# Side-chain swaps in a minibinder against a DUF3168 domain-containing protein

The target was a DUF3168 domain-containing protein from a Sphingomonadales bacterium.

Target sequence: MMDLQAAFRARLVANTTINSLTGGRVAWGGRPQGTALPAIVLTKAAPGQDWTHGGTDGLIRPWVQFDIWSATYPSGAAIAVAVQSEMQRLTDVTAGGWVFKAPGELVGDQWPGPEDLPGGGTAYRVIQDYRFWAQPA

Starting binder: MSKEEMLLEPYYFALAAAARFDDLSEYSKDKEKFEKEREKIKEKIEEIKKLKEENKDDKIVREELEYLIKVLKNMVKLLNKKIKEIEEEQ

In silico complex, binder last:
């Protein structure tokens, strides 16, 4: 069984649309320096999330922020549609020994303008936050 | 035409193509449907190549269109794999 973060990433890259549009560049933490665009960076969205807490059946409720980085607005917008479609599926998803309960809830949706990158160039950023239920399979 | 306007339709095509692939893979074993989808994507790749050449002096547009060609070529590879799997089951 994977830890929850690894299992969630596995779910995302198993989606053909997300994987194709991002080239599999989905990572927790921070965007690696010099990483190709487009890419998704995942972070815990709120302080104090307890990923090890569980009720009777190990059920937890993660809150995950997606930072969708792209060279152009249409690129980021397409990935955002794909992420929302995957997160709001009507059926549970099992990945990495975890069951992700359907549907995920979009709780933040921000579209800031383009940002300058370290080392030059410009990137677009779409920020989406999701809450969802998960439990060990 | 702005970069955003020029790239919007190609990116929507790629999004829709991936969704159609998922739908076909889940609900169909009809080789002809996969072959038709493959040809649709191959035709789009040629359209995008033309658009790339028409915009070769715009680095951002050229690189984005080249990326989309790569995405769509990978989808053709996935379709080829599915077609081969169907042929081996028959």
């Amino acid at each position: 069984m994977m830890d929850l973060q690894a299992a969630f990433r596995a779910r995302l890259v198993a989606n053909t649309t997300i994987n194709s549009l991002t080239g599999g560049r989905v990572a927790w933490g921070g965007r690696p320096q010099g990483t190709a665009l487009p890419a998704i960076v995942l972070t815990k969205a709120a302080p104090g999330q307890d990923w090890t807490h569980g009720g009777t059946d190990g059920l937890i409720r993660p809150w995950v922020q997606f930072d969708i980085w792209s060279a152009t607005y249409p690129s980021g917008a397409a990935i955002a549609v794909a992420v929302q479609s995957e997160m709001q599926r009507l059926t549970d998803v099992t990945a990495g020994g975890w069951v992700f309960k359907a549907p995920g809830e979009l709780v933040g949706d921000q579209w800031p303008g383009p940002e300058d990158l370290p080392g030059g160039g410009t990137a677009y950023r779409v920020i989406q936050d999701y809450r969802f239920w998960a439990q060990p399979a | 035409m702005s970069k955003e306007e020029m790239l919007l339709e190609p990116y929507y095509f790629a999004l829709a193509a991936a969704a159609r692939f998922d739908d076909l893979s889940e609900y169909s074993k009809d080789k002809e449907k996969f072959e038709k989808e493959r040809e649709k994507i191959k035709e789009k790749i040629e359209e995008i190549k033309k658009l790339k050449e028409e915009n070769k002096d715009d680095k951002i547009v050229r690189e984005e269109l080249e990326y989309l060609i790569k995405v769509l070529k990978n989808m053709v590879k996935l379709l080829n794999k599915k077609i081969k799997e169907i042929e081996e089951e028959q």

All structures and outcomes described here came from computed predictions, not from measurements.

## Step 1: Y to F at position 12

Swapping Y for F at position 12, in the binder's first helix, was predicted to boost binding. Y12 had made no lasting contact, whereas F12 rested against target A77, A78 and V81. Binder L15 also gained contact with target T17, and binder A18 with target T16. Removing the hydroxyl probably let the ring settle onto a nonpolar patch. This design became the incumbent, the one to beat.

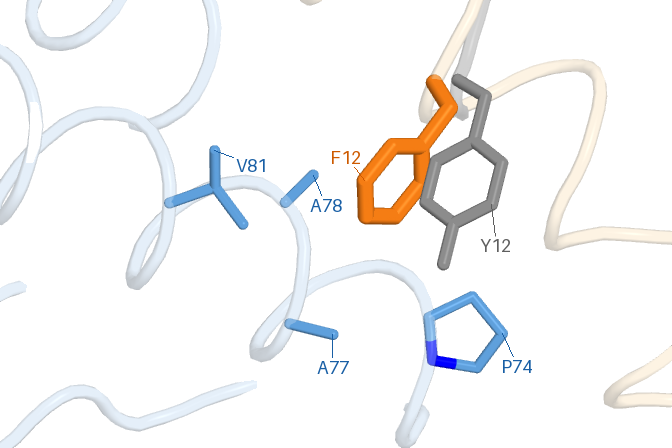
Y to F at binder position 12, with the old side chain gray, the new one orange, and target P74, A77, A78 and V81 blue. Dashes in these pictures mark polar contacts in a single prediction; the text goes by what most predictions agree on, which may be fewer bonds.

## Step 2: Y to W at position 67

Changing Y to W at position 67, in the binder's third helix, ranked lower than the incumbent. Y67 had hydrogen-bonded to target R25 and the backbone of L21 and G23, while lying against L21 and P38. W67 touched target T22, G23 and P38 but kept only the hydrogen bond to L21. The indole apparently could not replace a hydroxyl that both donates and accepts hydrogen bonds, and Y67 stayed.

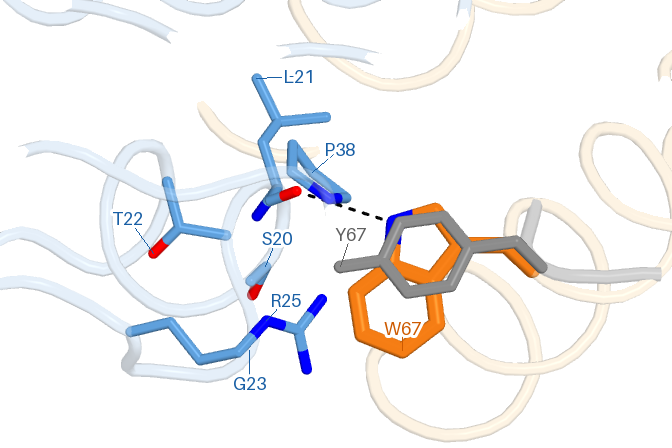
Y to W at binder position 67, with target L21, T22, G23, R25 and P38.

## Step 3: F to W at position 12

The swap of F to W at binder position 12 was far inferior by the score. W12 reached target V81 but lost A77 and A78, and the contacts that binder L15 and A18 had gained in step 1 disappeared. The patch seemed to suit a plain phenyl ring better than a larger or more polar one. F12 was retained.

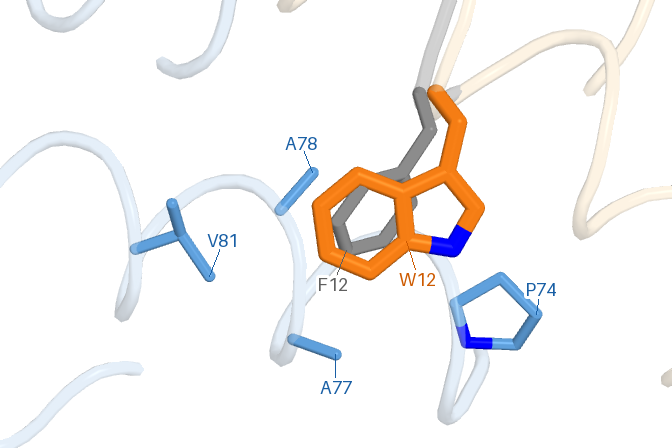
F to W at binder position 12, beside target A77, A78 and V81.

## Step 4: Y to G at position 11

Going from Y to G at position 11, in the binder's first helix, ranked far worse. Y11 had covered target P74, S75 and A78, and without it the binder could not be placed reliably. Glycine removes that packing surface and tends to destabilize helices, either of which may have mattered. The swap was dropped.

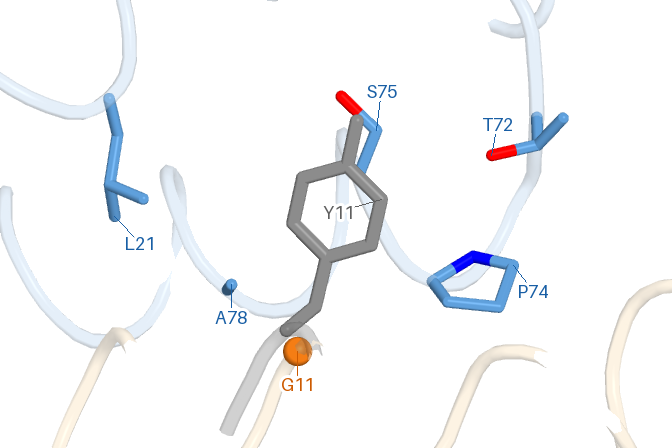
Y to G at binder position 11, overlaid on the earlier pose with target P74, S75 and A78.

## Step 5: F to A at position 21

The change from F to A at binder position 21 was predicted to diminish binding. F21 had only grazed target T16 from the first helix, and A21 made no persistent contact. Binder L15 also lost target T17, and binder A18 lost target T16. The ring may have helped seat this end of the helix, and it was kept.

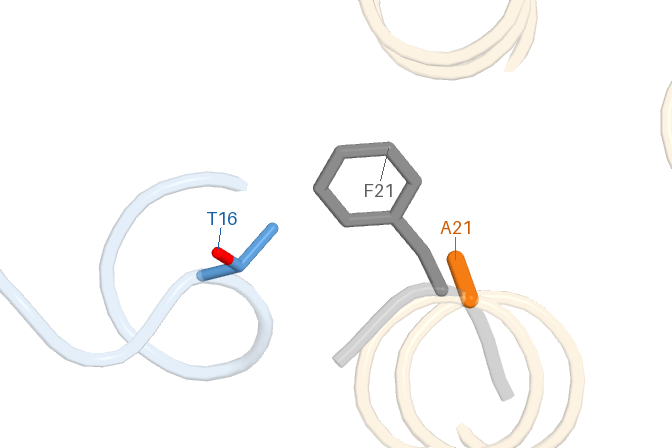
F to A at binder position 21, near target T16.

## Step 6: E to I at position 64

A swap of E to I at position 64, in the binder's third helix, was predicted to be highly damaging. E64 had leaned on target T72 and hydrogen-bonded to it, while the variant yielded no trustworthy bound arrangement. Isoleucine's side chain cannot form that bond, a plausible cause. The incumbent kept E64.

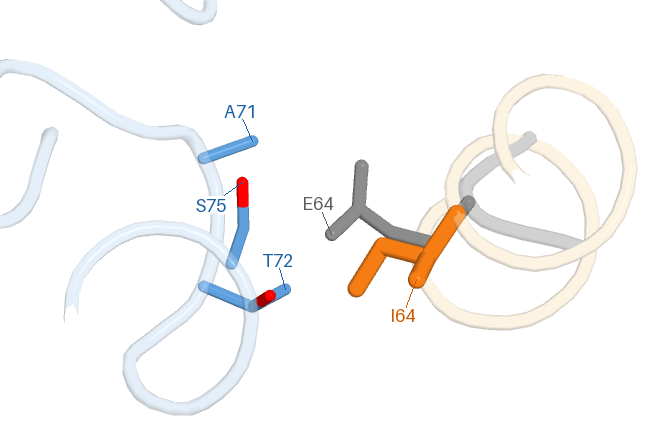
E to I at binder position 64, superimposed on the earlier pose with target A71, T72 and S75.

## Step 7: L to T at position 7

With L changed to T at binder position 7, the design ranked much lower. L7, in the first helix, had nestled against target T72 and P74, but the variant's placement was uncertain. Threonine is shorter, more polar and less favorable in helices, so it probably filled this spot poorly. L7 remained.

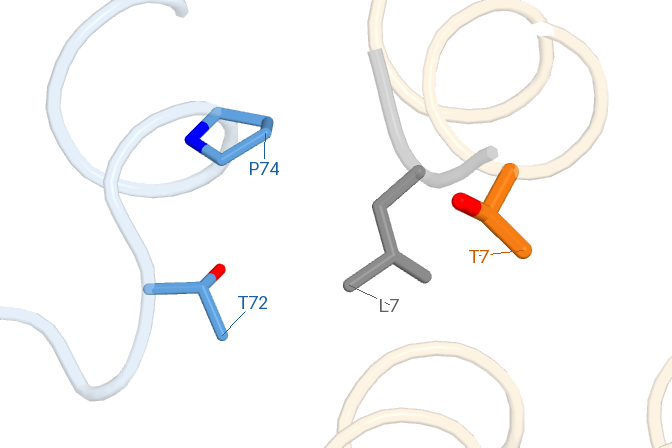
L to T at binder position 7, laid over the earlier pose with target T72 and P74.

## Step 8: N to E at position 74

The N to E swap at position 74, in the binder's third helix, was inferior by the score. Neither side chain engaged the target consistently. Elsewhere, binder E4 gained a hydrogen bond to target Y124, and binder A18 lost touch with target T16. These shifts did not clearly explain the result, and the binder kept N74.

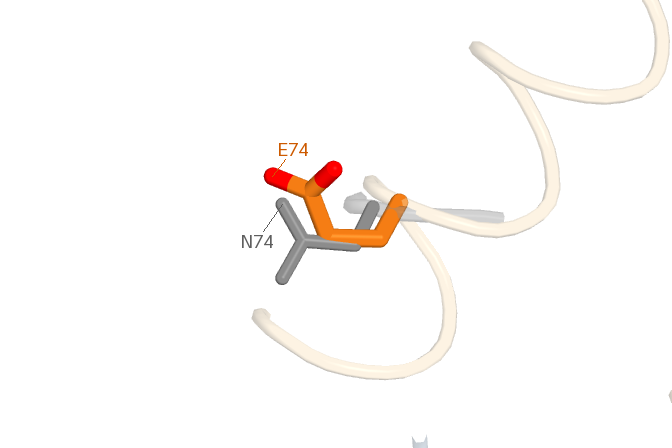
N to E at binder position 74, with no target residue close enough to draw.

## Step 9: E to R at position 4

Switching E to R at position 4, early in the binder's first helix, ranked worse. E4 had sat against target P74, which R4 merely brushed, although binder L8 picked up target Y73. Looser packing or the reversed charge may have been responsible. E4 was retained.

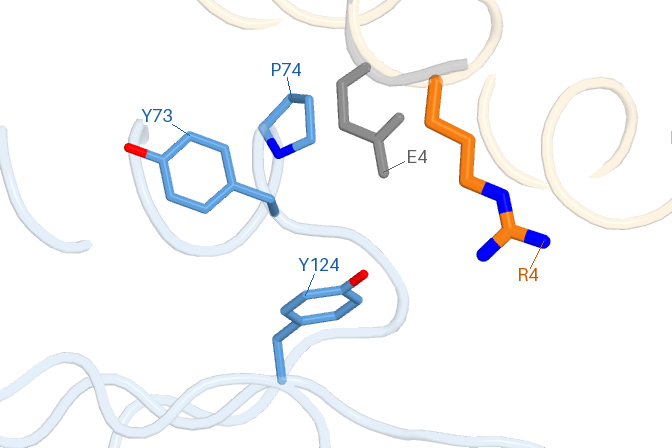
E to R at binder position 4, near target Y73, P74 and Y124.

## Step 10: A to I at position 18

Exchanging A for I at binder position 18 was predicted to diminish binding sharply. A18 had fitted between the binder's first helix and target T16 and T17, whereas the variant had no dependable docked position. A branched side chain probably needed more room than this close approach allowed. The swap was discarded.

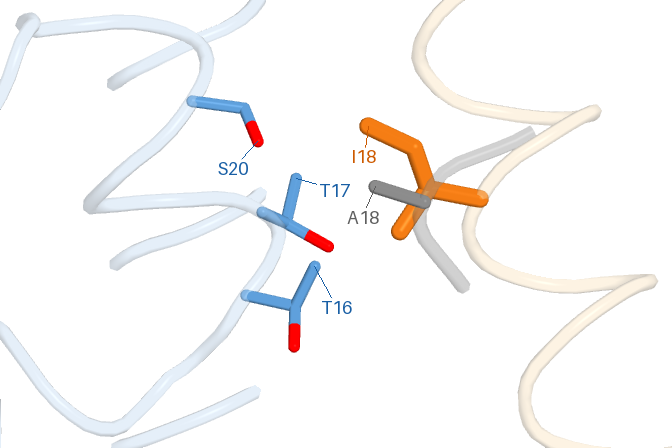
A to I at binder position 18, with target T16, T17 and S20.

## Step 11: L to W at position 7

The design with L changed to W at binder position 7 ranked far lower. Leucine's contacts with target T72 and P74 gave way to a complex that could not be modelled with confidence. Since both threonine and tryptophan fared badly, the site appeared to prefer a medium-sized nonpolar side chain. L7 stayed.

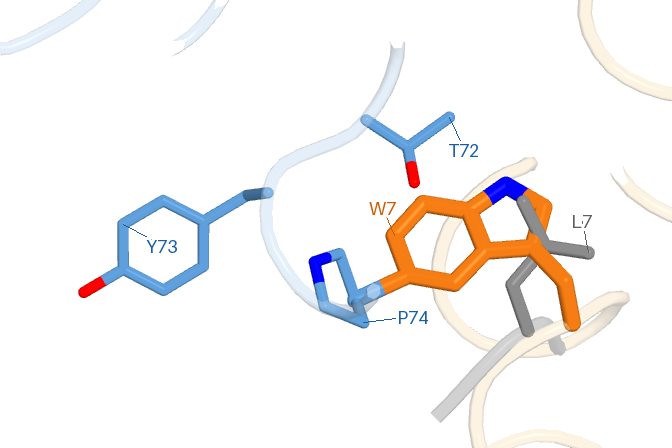
L to W at binder position 7, overlaid on the earlier pose with target T72, Y73 and P74.

## Step 12: V to L at position 71

Changing V to L at position 71, in the binder's third helix, was greatly inferior by the score. V71 had touched target S20, and L71 touched both S20 and L21. The contacts alone did not account for the drop, though the longer side chain may have crowded the interface. The incumbent kept V71.

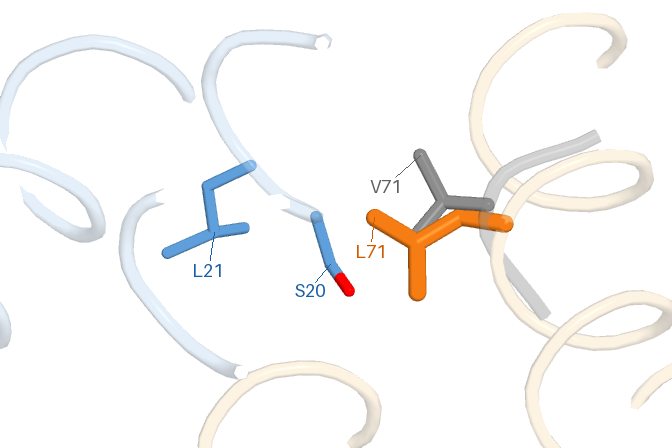
V to L at binder position 71, beside target S20 and L21.

## Step 13: A to T at position 19

The swap of A to T at position 19, in the binder's first helix, was predicted to be advantageous. Both residues only skimmed target T17, so the contacts offered no explanation. The design carrying F12 and T19 became the incumbent.

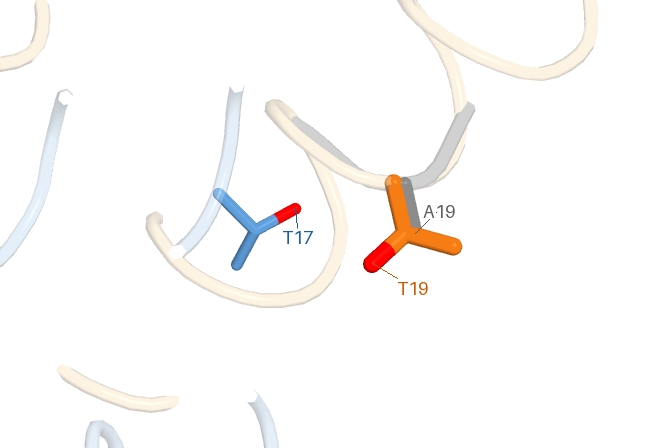
A to T at binder position 19, near target T17.

## Step 14: Y to L at position 11

Going from Y to L at binder position 11 was predicted to be severely damaging. Without the ring that had spanned target P74, S75 and A78, no reliable binding arrangement emerged. Leucine, unlike glycine, favors helices, which suggested that this position needed more than helix stability, probably a broad aromatic face. The swap was rejected.

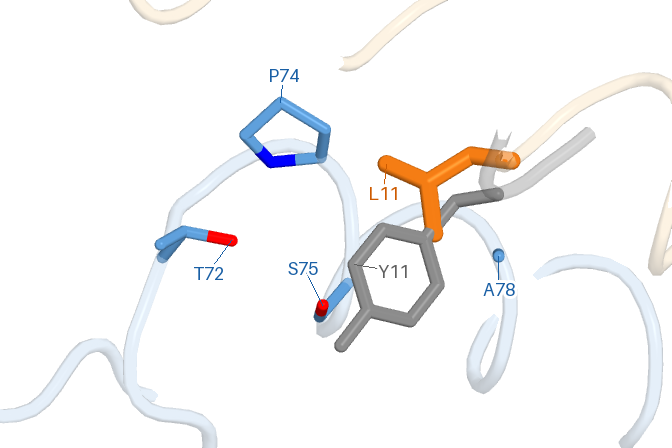
Y to L at binder position 11, superimposed on the earlier pose with target P74, S75 and A78.

## Step 15: A to Q at position 18

The A to Q swap at binder position 18 ranked much worse. Q18 kept alanine's contact with target T17 and traded packing against T16 for a hydrogen bond. Meanwhile, binder Y67 gained a hydrogen bond to the backbone of target S20 but lost its bond to R25 and its contact with P38. As with isoleucine, extra bulk may have disturbed how the binder sat. A18 remained.

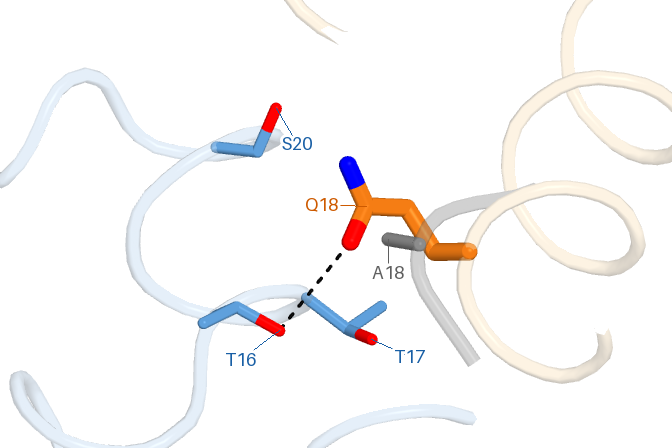
A to Q at binder position 18, with target T16, T17 and S20.

## Step 16: Y to W at position 11

Changing Y to W at binder position 11 ranked higher than the incumbent. W11 preserved tyrosine's contacts with target P74, S75 and A78 and also reached L21. Binder E4 gained a hydrogen bond to target Y124, while binder L15 lost target T17 and binder A18 lost target T16. The wider aromatic surface probably outweighed those losses, and W11 was carried forward.

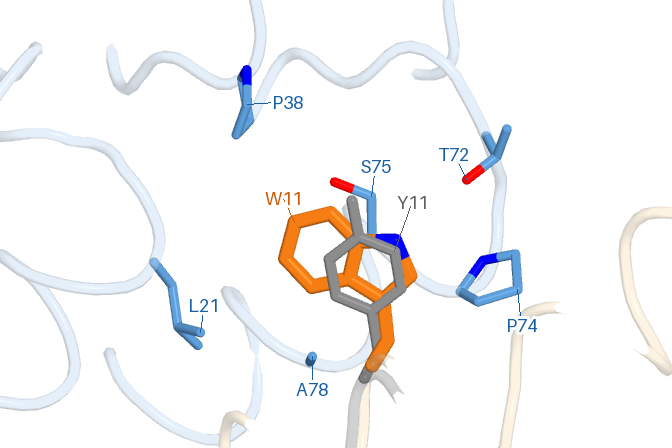
Y to W at binder position 11, with target L21, P74, S75 and A78.

## The final design

The best design combined Y to W at position 11, Y to F at position 12 and A to T at position 19. It ranked far higher than the starting binder, and its interface was predicted with confidence.

Final binder: MSKEEMLLEPWFFALAAATRFDDLSEYSKDKEKFEKEREKIKEKIEEIKKLKEENKDDKIVREELEYLIKVLKNMVKLLNKKIKEIEEEQ

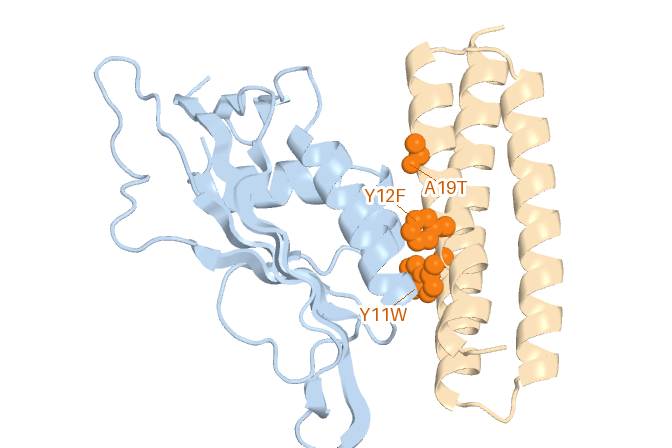
The whole final complex, with the target pale blue, the binder pale orange and the side chains that differ from the start as orange spheres.

## What this target wants from a binder

The predictions favored a nonpolar face on the binder's first helix, covering target L21, P74, A77, A78, V81 and A82. Binder position 11 did best with a large aromatic, W above Y, and poorly with G or L. Position 12 preferred F to Y or W, and position 7 preferred L to T or W. Binder L8 and L15 completed this face but were never varied.

Around that core, the favored models kept hydrogen bonds from binder Y67 to target R25 and the L21 and G23 backbone, from binder E64 to target T72, and from the untested binder D22 to target T16. They also preferred E at binder position 4, F at 21 and, for unclear reasons, T at 19 and N at 74.

The predictions argued against stripping the ring from binder position 11, removing the hydrogen-bonding groups at 64 and 67, or enlarging binder A18 and V71, which faced target T16, T17 and S20. At those two binder positions, small side chains ranked far higher even when a larger one offered a new contact or hydrogen bond.